# Reshaping a nanobody around one methionine

A methionine lay at the heart of this binding site, on a strand of a bacterial Ig-like domain-containing protein, with the phenylalanines of a nanobody gathered around it. Every structure and every effect on binding described here was predicted by computation, not measured.

The target: MAEILSLDINPTSGKQGDMVTAVVKATPDTKSVYGRIPEYGYMLQFRKEGDVFKLSMQIPYGAPPGVYMVSVYAVDNEGNRGEEKRFNFQVL

The starting nanobody: QVQLAETGGGLVQPGGARTLSCAASESLSSFDFIGWYRQAPGKPRELVAEIDGGTNTYYGDSLKGRFTISRDNAANTVNLQMNNLAPEDTALYYCNAFIDRGEFFDAYWGQGTQVTVSS

Backbone model:
């Protein structure tokens, strides 16, 4: 089963326009890693780069200030989803 | 422009069943994910069920095997069969679809259909 082994987010807060980088290590059977913010209808896809999955993005200029609950999970080639890792991200 | 239209909501007695249907204005094959979310009063929106671009389905943990998502390619609809409904299932149910644009997905939402389970 695909699972997230580690999740590194830097920074964990910022203003609209700031860059955020997330790096995920996952089990070898992982095909894809997705991030979701269900309250606001956002979905993000990490790019596989060697042995990690990485996402670098700007905080959208339209994102209201507040706390965003982000859910991240891994998916294997059969479509099975691993346990979600959840964290809060602060938009200032 | 993608349009998603939900039908099938309404009042249901506890233990009852209901099927929600989502009609899409474009072929279902256009979406990388299509499915259902719900939002109960005072709670965040949550995933109920979805189908990916292949045949894989995923269900939210709160369903406990009571809900089944399916697609009907001839009708161009995605249907949610809900069984053994309880008051906790009272929510506004939204059809949703995602199209992969690289780092981001374009998201499309219907207006929602209300399901109310009387206590």
């Amino acid at each position: 089963m695909a699972e997230i082994l580690s999740l590194d987010i830097n920074p964990t807060s910022g203003k609209q326009g700031d860059m955020v980088t997330a790096v995920v290590k996952a089990t070898p059977d992982t095909k894809s890693v997705y991030g979701r913010i269900p309250e606001y209808g956002y979905m993000l896809q990490f790019r596989k780069e060697g042995d990690v999955f990485k996402l670098s993005m700007q905080i959208p200029y339209g994102a209201p200030p507040g706390v965003y609950m982000v859910s991240v999970y891994a998916v294997d080639n059969e479509g099975n989803r691993g346990e979600e890792k959840r964290f809060n991200f602060q938009v200032l | 422009q993608v349009q998603l239209a939900e039908t099938g909501g309404g009042l249901v007695q506890p233990g009852g069943a209901r099927t929600l249907s989502c009609a899409a204005s474009e072929s279902l094959s256009s979406f990388d994910f299509i499915g259902w979310y719900r939002q109960a009063p005072g709670k965040p929106r949550e995933l109920v069920a979805e189908i990916d671009g292949g045949t894989n389905t995923y269900y939210g943990d709160s369903l406990k095997g009571r809900f089944t998502i399916s697609r009907d390619n001839a009708a161009n609809t995605v249907n949610l069969q809900m069984n053994n409904l309880a008051p906790e299932d009272t929510a506004l149910y939204y059809c949703n679809a995602f199209i992969d644009r690289g780092e981001f997905f374009d998201a499309y939402w219907g207006q929602g259909t209300q399901v109310t389970v009387s206590s």

Numbering runs sequentially along each chain, with no antibody scheme. That methionine was the target's M43. Each candidate was compared with the parent sequence, the best design up to that point.

## F105→W

We began in the binder's CDR3, where F105 lay against the target's Y34, M43 and L44 and shared a backbone hydrogen bond with M43. Per the model, F105→W probably impaired recognition severely. No reliable pose emerged, perhaps because the larger ring did not fit.

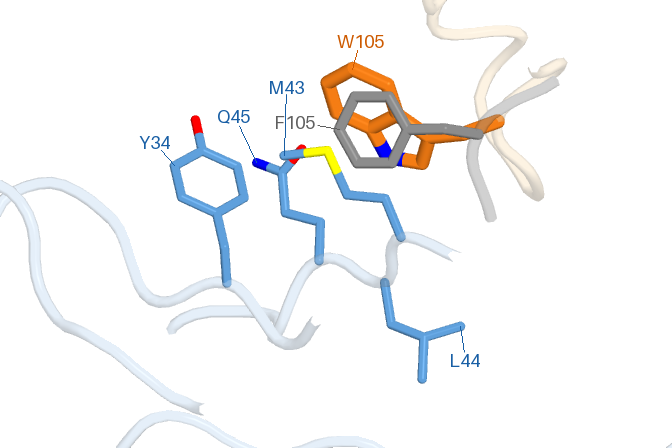
F105→W laid onto the parent's pose near Y34, M43 and L44, with the old side chain gray, the new one orange and target residues blue. Only one of the repeated predictions is pictured each time, with dashes for its possible hydrogen bonds; a bond that most other predictions lack is treated as absent in the text.

## Y58→E

The binder's Y58, in CDR2, rested on the target's R81. Benchmarked against the parent sequence, Y58→E ranked far lower for predicted binding. Glutamate might seem a natural partner for arginine, yet the model could not place this candidate confidently. The flat ring may have mattered more than charge.

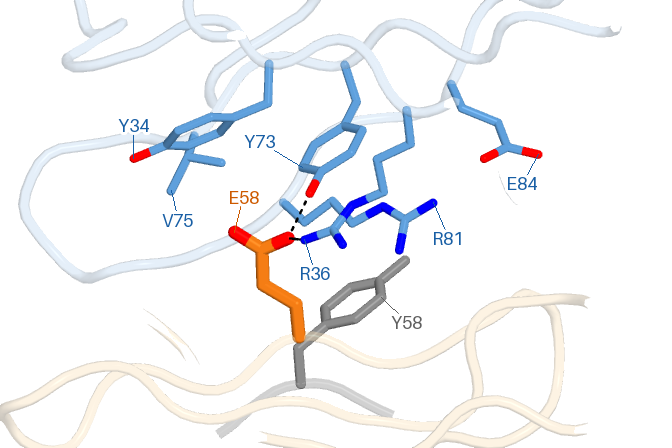
Y58→E with the target's R36, R81 and E84.

## F33→W

In CDR1, F33 touched the target's M43. For F33→W, the model expected binding to fall sharply. It found no convincing arrangement, so crowding beside the methionine was only a guess.

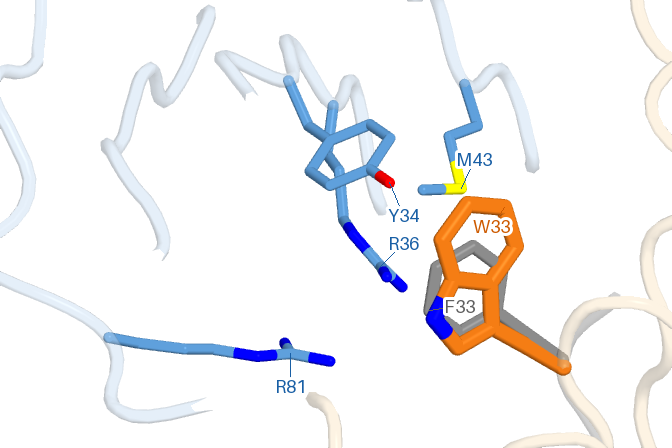
F33→W laid onto the parent's pose near the target's Y34, R36 and M43.

## E50→Y

E50, in CDR2, formed salt bridges with the target's R36 and R81. E50→Y was predicted to damage recognition badly. The pose became uncertain, plausibly because a bulky, neutral ring could not replace the acid between those arginines.

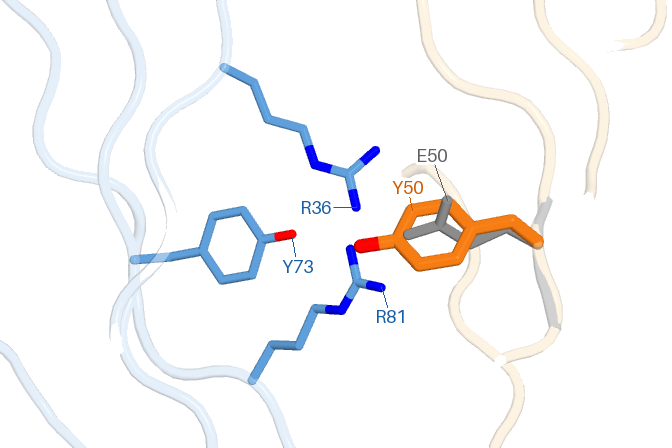
E50→Y laid onto the parent's pose near the target's R36, Y73 and R81.

## D100→R

D100, in CDR3, only grazed the target's Q45. Against the parent sequence, D100→R ranked higher for predicted binding and was carried forward. The arginine hydrogen-bonded to Q45, and the binder's E103 gained a salt bridge with the target's R47. Longer reach and hydrogen-bond donors probably helped.

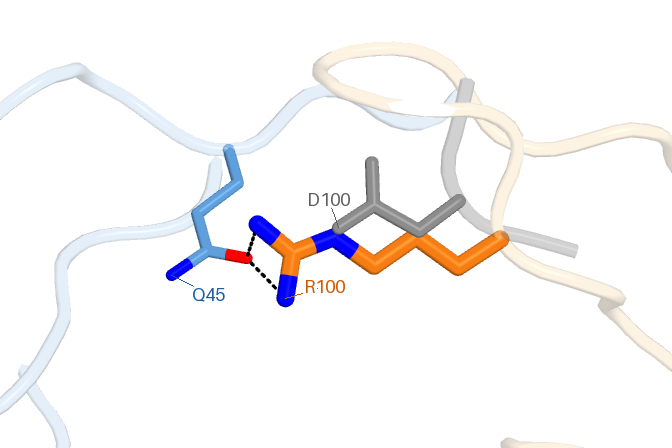
D100→R beside the target's Q45.

## Y58→W

Back in CDR2, Y58 still leaned on the target's R81. For Y58→W, the model expected binding to hold, and the parent sequence stayed. Tryptophan covered R81 too, suggesting that either aromatic face could serve.

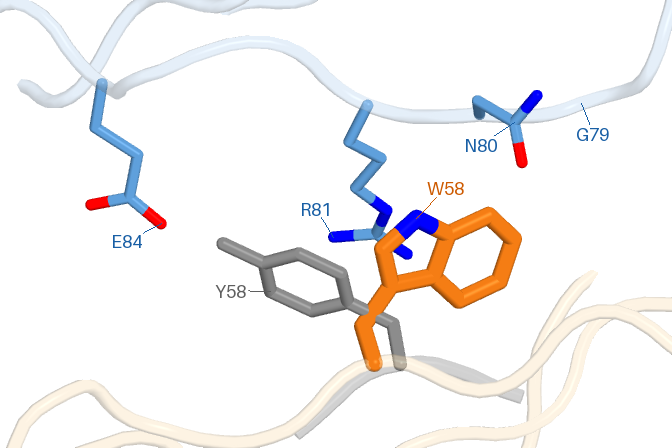
Y58→W with the target's G79, R81 and E84.

## A107→K

The small CDR3 residue A107 sat against the target's G41. Per the model, A107→K probably weakened recognition greatly. No dependable pose was found; a long, charged side chain may have had no room so near the target's backbone.

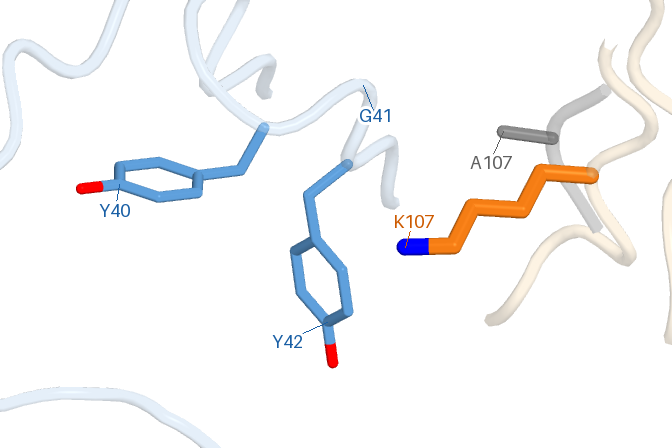
A107→K near the target's Y40, G41 and Y42.

## F104→Y

The binder's F104, also in CDR3, contacted the target's L44. F104→Y ranked about level with the parent sequence for predicted binding and was not kept. The tyrosine just brushed M43 and L44, so close packing here seemed dispensable.

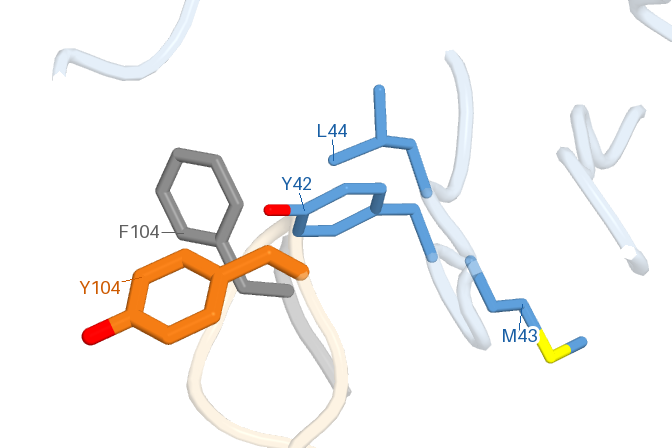
F104→Y with the target's Y42, M43 and L44.

## F98→R

F98, in CDR3, lay over the target's G41 and M43. For F98→R, the model expected binding to drop steeply. Arginine still touched M43 and hydrogen-bonded to the G41 backbone, but it came close to the target's R36, and the binder's W109 lost contact with G41. Repulsion between positive charges was the likely cost.

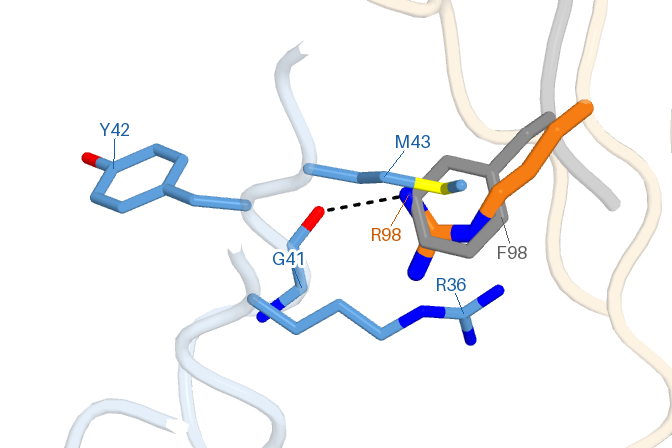
F98→R with the target's R36, G41 and M43.

## R100→F

The binder's R100 donated a hydrogen bond to the target's Q45. Per the model, R100→F probably impaired recognition. The ring rested against Q45 but could not make that bond, and the binder's E103 lost its backbone bond to Q45 too. This spot appeared to prefer a long polar partner.

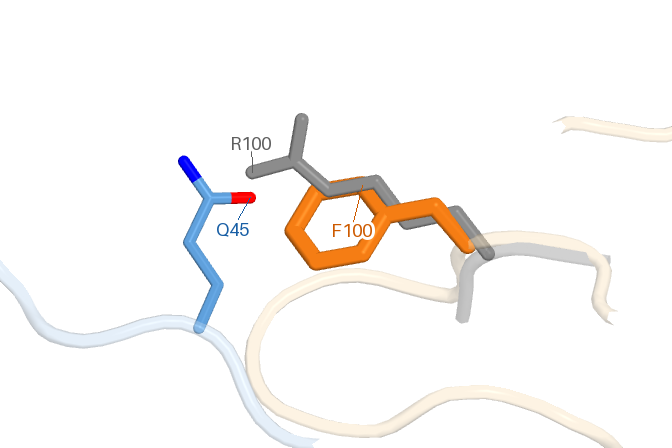
R100→F beside the target's Q45.

## F105→L

We returned to the binder's F105, nestled among the target's Y34, M43 and L44. Benchmarked against the parent sequence, F105→L ranked far lower for predicted binding. Leucine kept the backbone bond and the packing on M43 and L44 but no longer reached Y34. Being hydrophobic was apparently not enough.

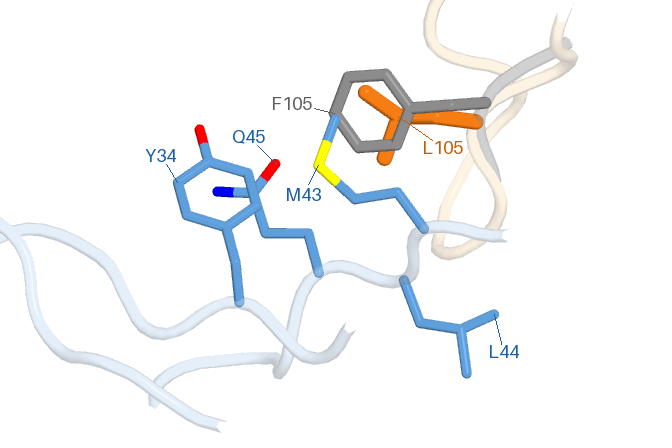
F105→L with the target's Y34, M43 and L44.

## E103→G

E103, in CDR3, paired backbone to backbone with the target's Q45 and formed a salt bridge with R47. For E103→G, the model expected a large fall in binding. The backbone bond survived, but the salt bridge went and the binder's F104 left the target's L44. Glycine offered no side-chain contact and may have loosened the loop.

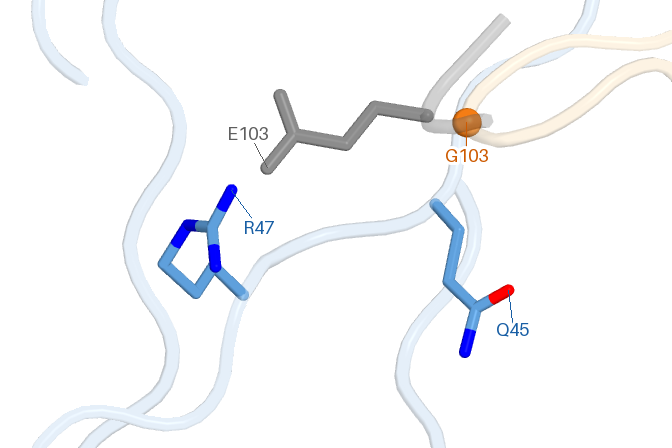
E103→G with the target's Q45 and R47.

## F33→E

Next came the binder's F33 again, with its ring on the target's M43. The model suggested that F33→E impaired recognition. Yet glutamate still touched M43 and added salt bridges to R36 and R81, so the contacts did not explain the loss. Burying an acid where a ring had been may have cost more than it returned.

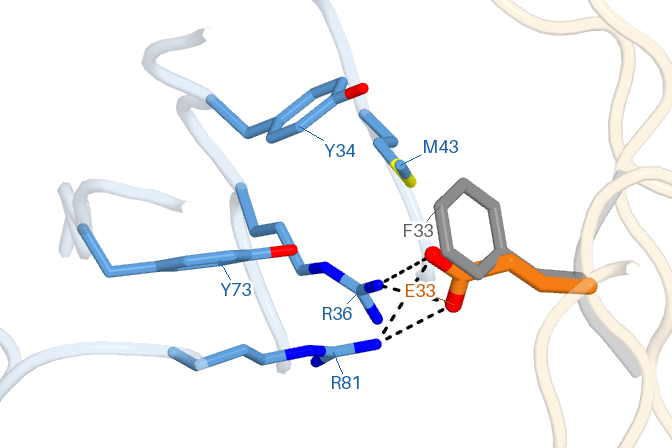
F33→E with the target's R36, M43 and R81.

## F98→Y

The binder's F98 still covered the target's G41 and M43. F98→Y ranked about equally with the parent sequence for predicted binding, and was set aside. Tyrosine preserved that packing and hydrogen-bonded to the G41 backbone, perhaps merely repaying the water its hydroxyl had to shed.

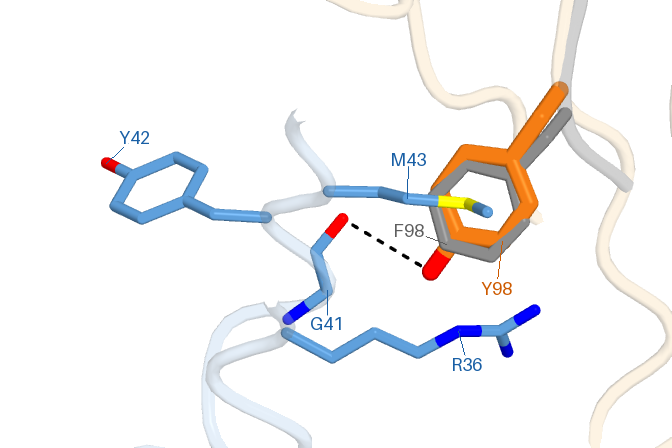
F98→Y with the target's R36, G41 and M43.

## F105→I

The binder's F105 spanned the target's Y34, M43 and L44, with its backbone bonded to M43. For F105→I, the model expected binding to fall. Isoleucine touched Y34 and M43, but lost L44 and the backbone bond, and the pose shifted. The binder's F33 and R100 now met the target's Y73 and Y34, respectively, while its P44, Y58 and R100 let go of E39, R81 and Q45. Of the shapes tried, only phenylalanine seemed to fit.

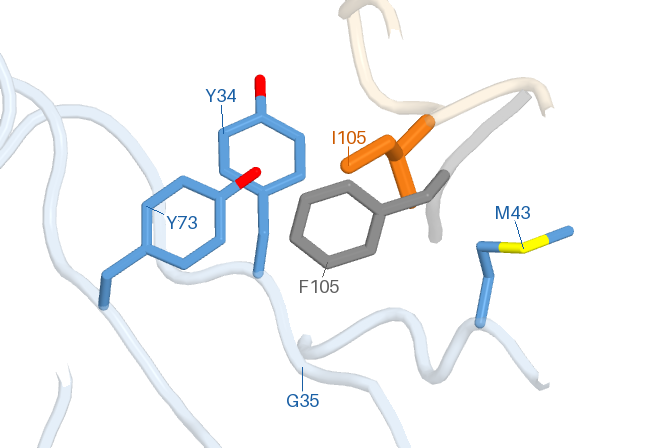
F105→I with the old binder laid onto the new pose, near the target's Y34, M43 and Y73.

## Y58→R

The binder's Y58 remained against the target's R81. Per the model, Y58→R probably harmed recognition severely. No trustworthy pose resulted. Repulsion from R81 was possible, but since glutamate had also fared badly and tryptophan had held, loss of the aromatic ring was the simpler reading.

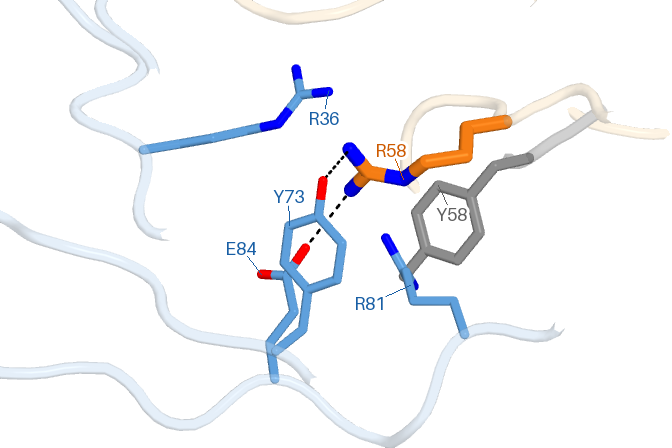
Y58→R with the target's R36, R81 and E84.

## F98→L

Once more we took the binder's F98, which contacted the target's G41 and M43. F98→L ranked above the parent sequence for predicted binding and replaced it. Leucine kept only the M43 contact, but the binder's framework R45 now touched the target's E39, and R100 hydrogen-bonded to the target's Y34. A smaller, uncharged side chain may have let the surfaces settle together.

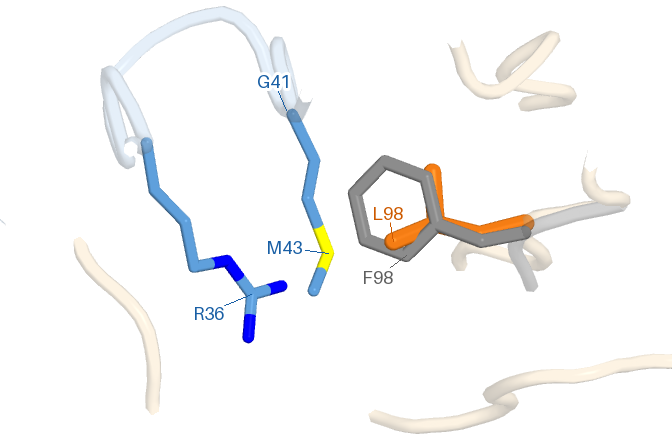
F98→L with the target's R36, G41 and M43.

## E103→L

The binder's E103 held its backbone bond to the target's Q45 and its salt bridge to R47. For E103→L, the model expected binding to rise, and the change was kept. Leucine retained the backbone bond and lay along Q45 and R47, whose side chains have nonpolar stretches. Taken with the glycine result, this suggested that side-chain bulk mattered more than charge.

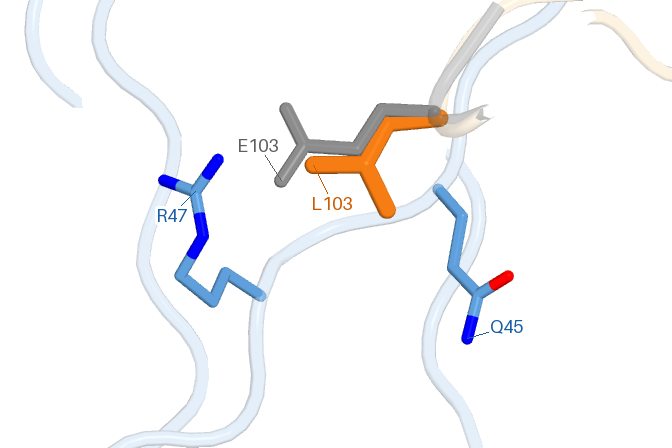
E103→L with the target's Q45 and R47.

## F98→L + D100→R + E103→L

The best design carried these three CDR3 changes. It ranked far above the start for predicted binding, with a confidently modelled interface.

Its sequence: QVQLAETGGGLVQPGGARTLSCAASESLSSFDFIGWYRQAPGKPRELVAEIDGGTNTYYGDSLKGRFTISRDNAANTVNLQMNNLAPEDTALYYCNALIRRGLFFDAYWGQGTQVTVSS

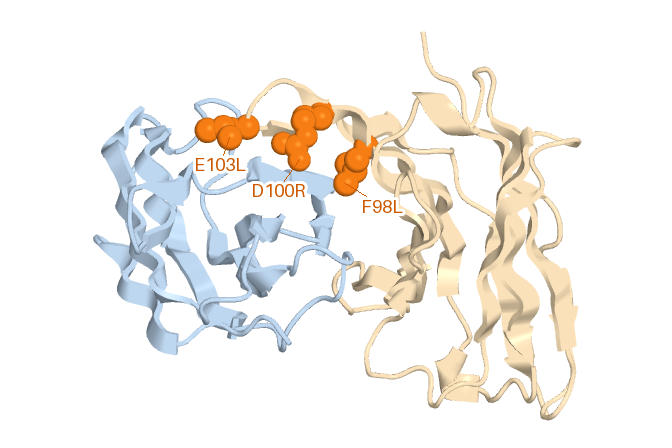
The final complex, with the target pale blue, the binder pale orange and the changed side chains as orange spheres.

So what did this target want? The predictions favored a CDR3 whose backbone paired with the target's M43 and Q45, through binder positions 105 and 103. Around M43 they favored nonpolar side chains of the right size: phenylalanine at 105 and 33, and leucine at 98. They also preferred arginine at 100, reaching the target's Y34 and Q45, and leucine at 103, lying along Q45 and R47.

Facing the target's R36 and R81, the model favored glutamate at binder position 50, with an aromatic ring at 58 against R81. Position 104 tolerated either ring tried. The predictions argued against tryptophan at 33 or 105, aliphatic substitutes at 105, arginine at 98, lysine at 107, glycine at 103, and trading the rings at 33 or 58 for a charge, however inviting the salt bridge looked.